Designing a nanobody against an OBG-type G domain

The target was an OBG-type G domain-containing protein from the Microgenomates group, possibly just one domain of it.

Target sequence: MPHVEKTEILIHCIDAAAENPKKIYETVRNEFKQFNPLLLNKLEIILITKTDLVSEKKLKEIIPILKKIKKEVLTYSLYNQESIAVLKQKIKDSLKAKA

Starting nanobody, numbered sequentially along the chain: QVQLQESGGGLVQAGGSLRLSCAASERDDDIDYMGWFRQAPGREREFLAQINIRTGSTYYAESVKDRTTISRDNAKNTVYLEMNNLNADDTGIYFCAASLVWTPGDKRIYQYWGQGTQVTVSS

The predicted pose of the binder on its target:
């Protein structure tokens, strides 16, 4: 994981189909802590991926769970070019705020 | 529980403008975005515009961005939609929606919806 140590923003991807998304989030955060606790100080974005592959009901279930973590939450789908452009712009804006 | 109420619909002449309001019944700390959709008869709801109610940042569907403005009045928990140069294709039910996360075109991600207000454009 040496490339992660050089980044300014941590993007935490969680599949929209996840049954226990909060537990998945916490597991990855614990792995970062054990690997290099400085990763926990970086700006973090939760990216809900593959949103095109799940039902509307599943989306309405997973989003509020992840929003309560109090990190920036974005959605992403490979078949939605607007979500790609928004992710790029959000990263750019977040890097400017840190400068 | 947040409830959204649209107003300002009705009959408009072609070439005219619409100005819609959406009032939220209460503030919800988890809601960051409000937006507008519309639905013509027999068609799916179409995204028009979204605003981040915290920052004021806006996003518009490409098809309407040259004639559409979304704005907010946070003191009244209200967002507005203005659209100019209307034509018959703009006839439909206009819906307000609210989302916890940024998602301009994906109606499935909006958590709250109003009942809609009819806009009819006559020639």
């Amino acid at each position: 994981m040496p490339h992660v140590e050089k980044t300014e923003i941590l993007i935490h991807c969680i599949d929209a189909a996840a049954e226990n998304p909060k537990k998945i989030y916490e597991t990855v955060r614990n792995e970062f802590k054990q690997f290099n606790p400085l990763l926990l100080n970086k700006l973090e974005i939760i990216l809900i991926t593959k949103t095109d592959l799940v039902s509307e009901k599943k989306l309405k279930e997973i989003i509020p769970i992840l929003k309560k973590i109090k990190k920036e939450v974005l959605t992403y789908s490979l078949y939605n070019q607007e979500s790609i452009a928004v992710l790029k712009q959000k990263i750019k804006d977040s890097l400017k705020a840190k400068a | 529980q947040v409830q959204l109420q649209e107003s300002g619909g009705g009959l408009v002449q072609a070439g005219g403008s619409l100005r819609l309001s959406c009032a939220a019944s209460e503030r919800d700390d988890d809601i960051d975005y409000m937006g507008w959709f519309r639905q013509a008869p027999g068609r799916e709801r179409e995204f028009l515009a979204q605003i981040n109610i915290r920052t004021g940042s806006t996003y518009y569907a490409e098809s309407v961005k040259d004639r559409t403005t979304i704005s907010r009045d946070n003191a009244k928990n209200t967002v507005y939609l203005e659209m100019n140069n209307l034509n018959a294709d703009d006839t439909g039910i206009y819906f307000c929606a609210a989302s916890l996360v940024w998602t301009p075109g994906d109606k499935r991600i909006y958590q709250y919806w109003g009942q809609g207000t009819q806009v009819t454009v006559s020639s």

Every structure and every effect on binding described here was predicted by computer, and none was measured.

The first variant combined Y59F in CDR2 with L100P and P104W in CDR3, and was predicted to make no real difference. Neither it nor the starting nanobody could be placed on the target with confidence, so there were no reliable contacts to compare. The starting sequence remained the template, the design on which further edits were made.

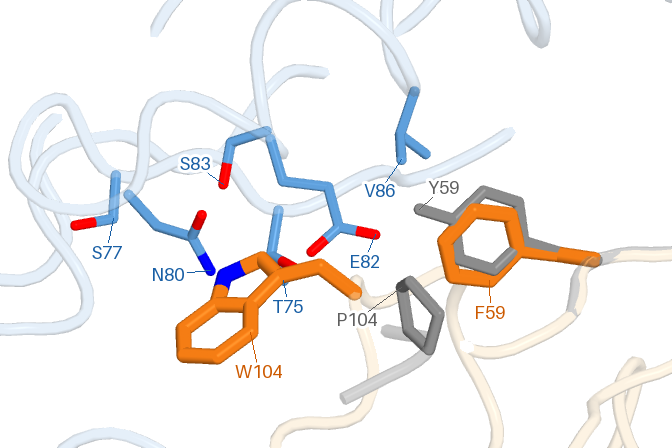
P104W and Y59F near target T75, S77, S83 and V86, with the old binder laid onto the new pose (old side chains gray, new ones orange, target residues blue). Only one of the repeated predictions is pictured each time, with dashes for its possible hydrogen bonds; some don't hold up in repeat predictions, and the text doesn't count them.

R108Y, in CDR3, came out behind in the prediction. It traded a flexible, positive side chain for a neutral aromatic ring, but with both poses uncertain, no particular contact could be blamed. The arginine was kept.

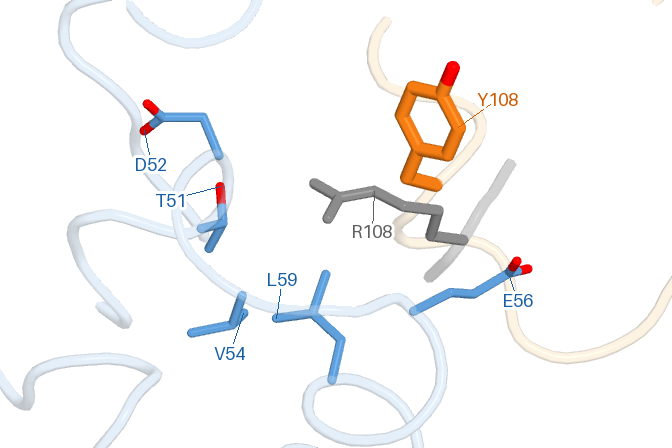
R108Y with target T51, D52, V54, E56 and L59.

The CDR3 edits S99G, P104L and K107S were together predicted to be advantageous. The nanobody now had a defined pose, in which L104 rested against S83 and V86 of a target helix, while G99 and S107 made no consistent contact. Leucine offers a nonpolar surface suited to valine, and removing proline frees the backbone, but this comparison could not divide the credit. All three edits entered the template.

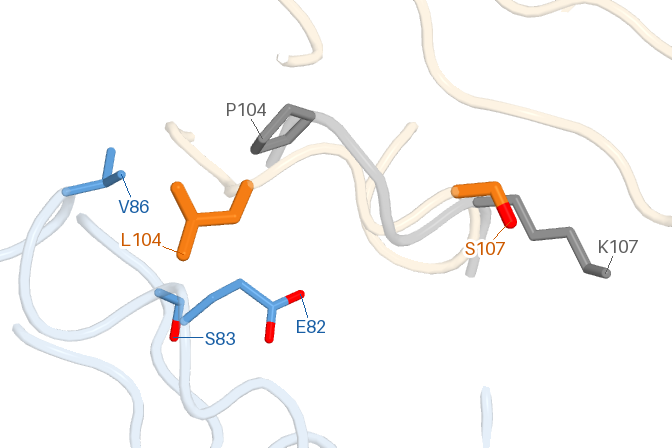
P104L and K107S with target E82, S83 and V86.

Y33K, in CDR1, was predicted to weaken binding. The tyrosine had only grazed target E72 and K90, yet with lysine the pose became uncertain. A positive charge near K90 may have been unwelcome, or the ring may have helped support the binder's loops. Y33 stayed.

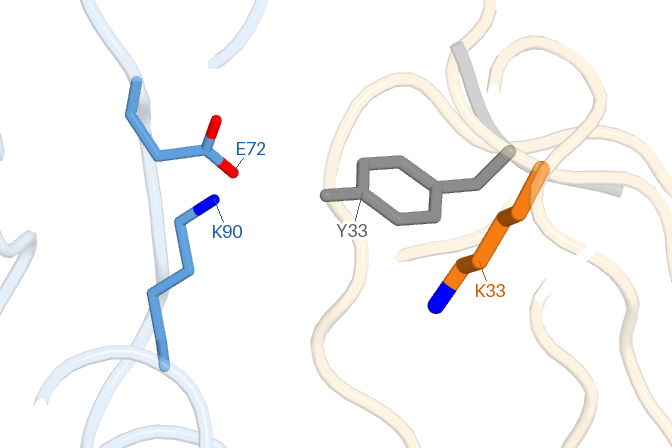
Y33K with target E72 and K90.

A variant carrying W102I, L104Q and D106T, all in CDR3, fell far behind in the prediction and had no reliable pose. In the template, W102 formed backbone-to-backbone hydrogen bonds with V73 and T75 of a target strand and lay against target L74, V86, L87 and K90. Isoleucine could hardly cover as much surface, and glutamine put a polar group where L104 had met V86. D106 had merely brushed target T51. The loss of nonpolar packing was a plausible cause, although no edit was isolated, and none was kept.

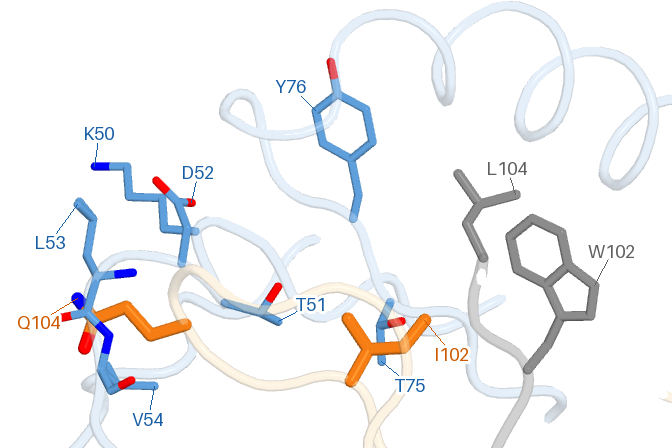
W102I and L104Q with target K50 to V54, T75 and Y76, the variant laid onto the earlier design's pose.

S57E, in CDR2, was predicted to strengthen binding. Serine had made no lasting contact, whereas the longer, negative glutamate reached target K90, lay against it and formed a salt bridge. That charge pairing probably accounted for the gain, and E57 joined the template.

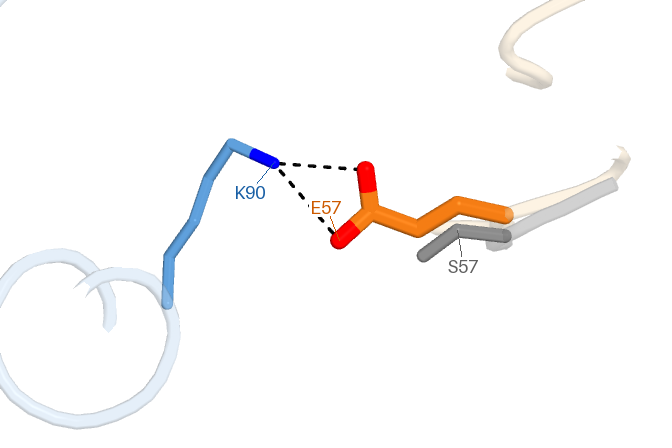
S57E with target K90.

S107K restored the original lysine in CDR3 and was predicted to be highly damaging. The pose was no longer dependable, even though S107 had had no stable partner on the target, so the contacts did not explain the result. It did suggest that K107S had mattered in the earlier triple edit. Serine was retained.

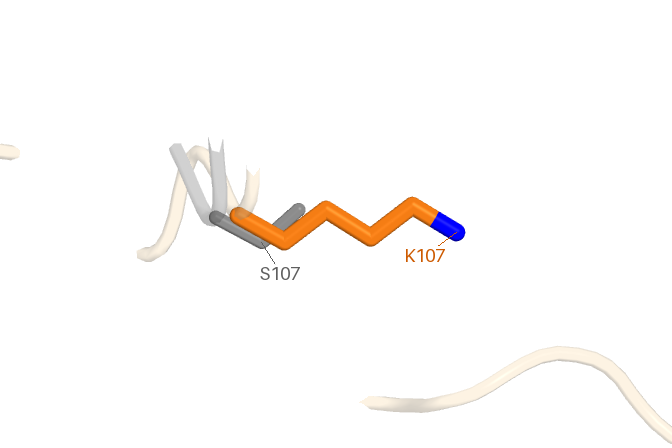
S107K, with no target residue close enough to be drawn.

With V101L in CDR3, predicted binding weakened sharply. Valine had nestled against target I63, on a helix, and V73, on the strand, while the leucine variant could not be placed reliably. Both side chains are hydrophobic, so size or shape was the likely problem: leucine is longer and branches farther from the backbone. V101 stayed.

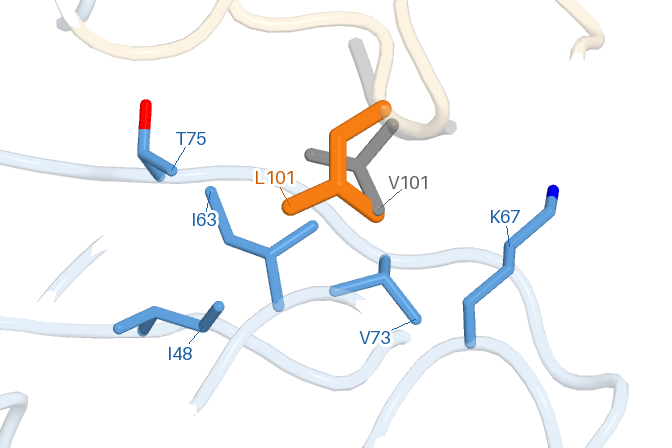
V101L with target I48, I63, K67, V73 and T75.

Y33W in CDR1, Y59L in CDR2 and V101L in CDR3 together came out far behind in the prediction, without a settled pose. The edits enlarged the ring that had skimmed target E72 and K90, removed the ring that had leaned on target V86, and again lengthened the side chain facing target I63 and V73. Because V101L alone had caused a large predicted loss, little could be learned about the other two. The template was unchanged.

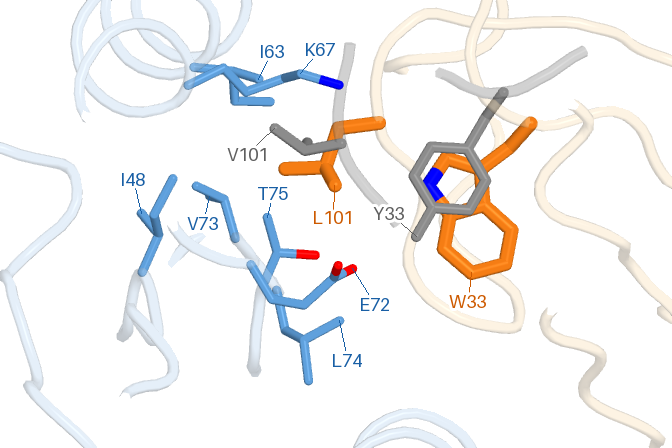
V101L and Y33W with target I63, K67 and E72 to T75.

I109V, in CDR3, was predicted to be tolerated. Isoleucine had touched target L59, I63 and T75, and the shorter valine kept I63 and T75 but lost L59. Elsewhere, binder D30 gained a salt bridge with target K68, which may have offset that loss. With no clear gain, the template kept I109.

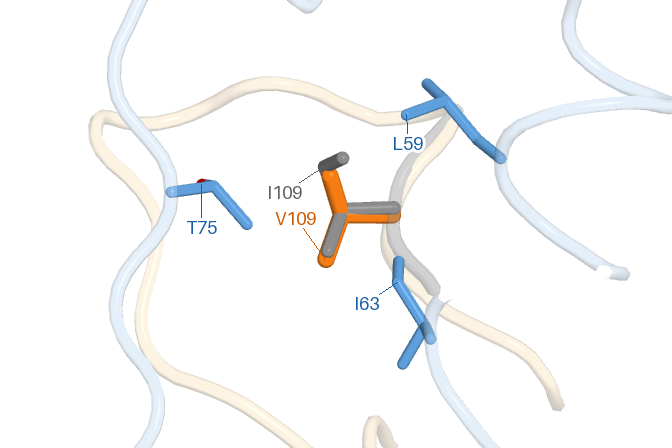
I109V with target L59, I63 and T75.

For L100S in CDR3, the prediction was a large weakening of binding, and the pose became uncertain. Leucine had spread over I63, P64 and K67 of a target helix, and its backbone had formed a hydrogen bond with K67. A small, polar serine presumably left that surface uncovered. The edit was dropped.

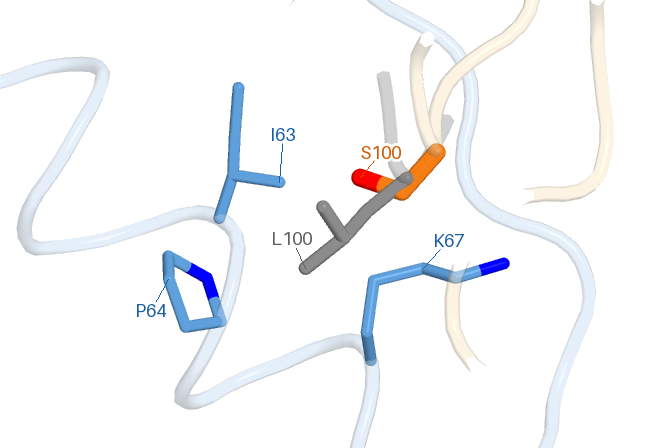
L100S with target I63, P64 and K67.

L100V, at the same position, was predicted to be very damaging, again leaving no trustworthy pose. Valine preserved the hydrophobic character but shortened the side chain. Taken with the serine result, this suggested that leucine's reach toward target I63, P64 and K67 mattered, and that being nonpolar was not enough. L100 stayed.

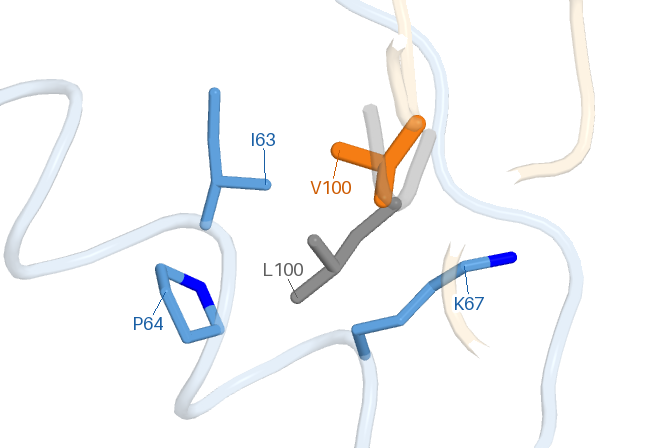
L100V with target I63, P64 and K67.

Q111Y, toward the end of CDR3, came out far behind in the prediction. Glutamine had lain against target K60, and with tyrosine the nanobody had no well-defined position. A rigid, bulky ring may have fitted poorly beside that helix, although so modest a contact did not fully explain so large a loss. Glutamine was kept.

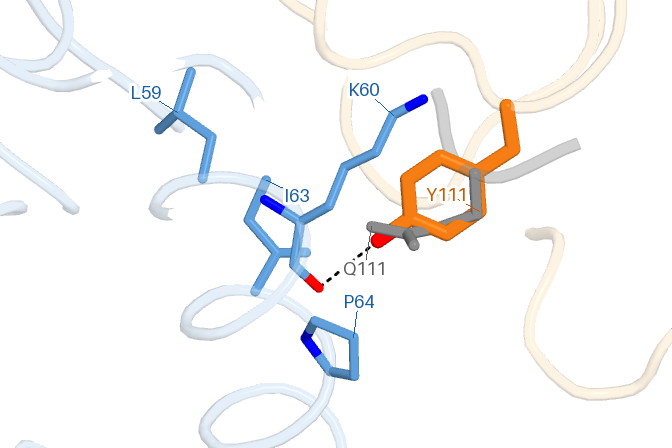
Q111Y with target L59, K60, I63 and P64.

The CDR3 combination W102Y, L104P and Q111A was predicted to weaken binding greatly and gave no reliable pose. Tyrosine offered a smaller ring to the target surface around L74, V86, L87 and K90. Proline restricted the backbone where L104 had met target S83 and V86, and alanine removed most of the side chain beside target K60. Any of these could have contributed, and all were discarded.

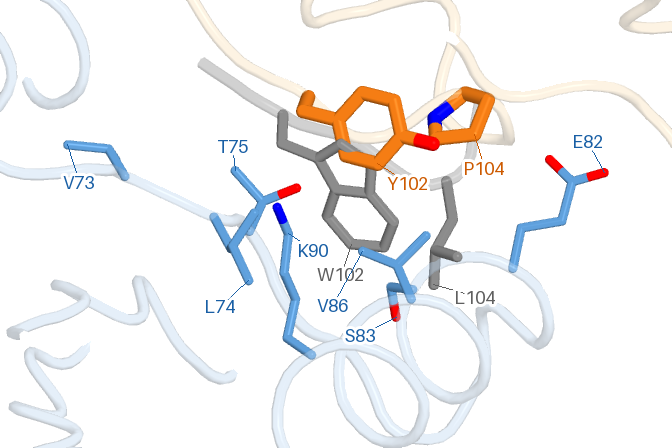
W102Y and L104P with target V73, L74, T75, S83, V86 and K90.

L100D, V101L and I109R, all in CDR3, were jointly predicted to be severely damaging, and the pose could no longer be trusted. The original residues had all gathered around target I63, with L100 also touching P64 and K67, V101 touching V73, and I109 touching L59 and T75. Charged groups would be expected to suit this largely nonpolar patch poorly, but V101L alone could have accounted for the loss. The template stood.

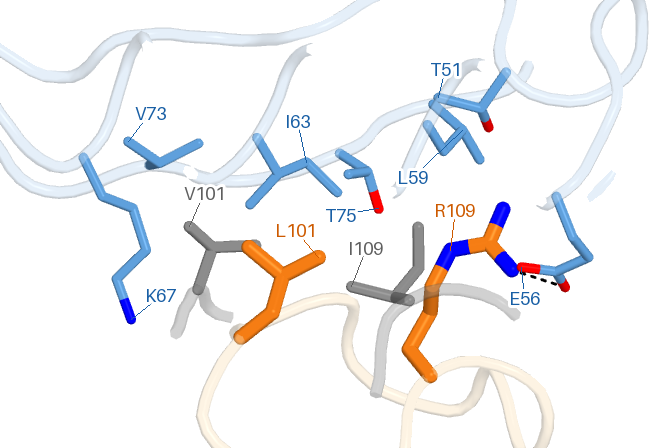
I109R and V101L with target E56, L59, I63, K67, V73 and T75.

G99S returned the original serine to CDR3 and came out far ahead in the prediction. Neither residue made steady contact with the target, so direct contacts did not explain the gain. Serine allows fewer backbone conformations than glycine and may have steadied the neighboring L100, V101 and W102. The result also showed that an edit can be carried along in a favorable combination and later be worth undoing. S99 entered the template.

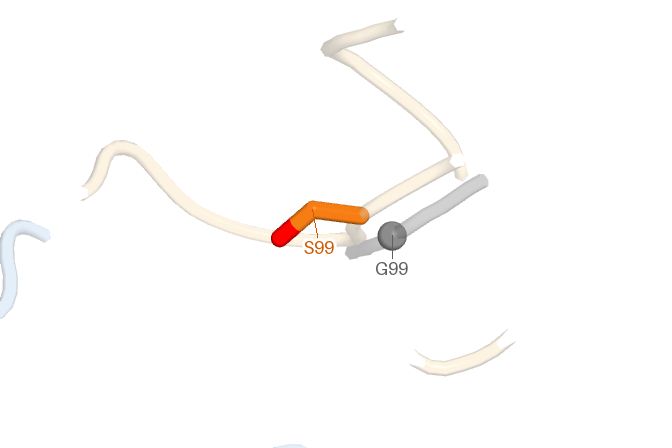
G99S, with no target residue near enough to be shown.

This template was the best design overall. It differed from the start by S57E, P104L and K107S, was predicted to bind far better, and had a confidently modelled interface.

Final nanobody: QVQLQESGGGLVQAGGSLRLSCAASERDDDIDYMGWFRQAPGREREFLAQINIRTGETYYAESVKDRTTISRDNAKNTVYLEMNNLNADDTGIYFCAASLVWTLGDSRIYQYWGQGTQVTVSS

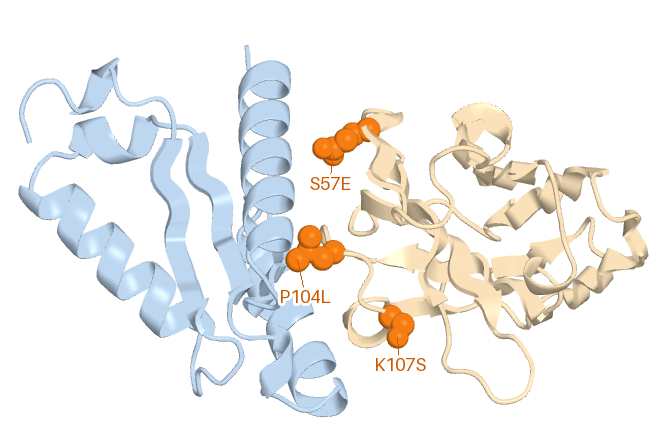
The whole final complex, with the target pale blue, the binder pale orange and the side chains that differ from the start as orange spheres.

The predictions favored a CDR3 that paired its backbone with target V73 and T75 and covered the nonpolar surface on both sides of that strand. On one side, binder L100, V101 and I109 surrounded target I63. Position 100 favored leucine over shorter side chains, position 101 favored valine over leucine, and position 109 accepted isoleucine or valine. On the other side, the large ring of binder W102 met target L74, V86, L87 and K90, while binder L104 and Y59 also lay against V86. Positions 102, 104 and 59 were never edited alone, so their preferences were less certain.

Around this core, the predictions favored acidic or polar partners for the target's lysines. Binder D30 paired with K70, D32 with K67, and E57 with K90 despite the like charge of target D93 nearby. Binder Y33 also formed a hydrogen bond with K90, and binder R108 did so with the backbone of target T51 and V54. Serine was preferred at binder positions 99 and 107, although neither held a steady contact. The predictions argued against glycine at 99, lysine at 33 or 107, tyrosine at 108 or 111, and even seemingly conservative changes of size at 100 and 101.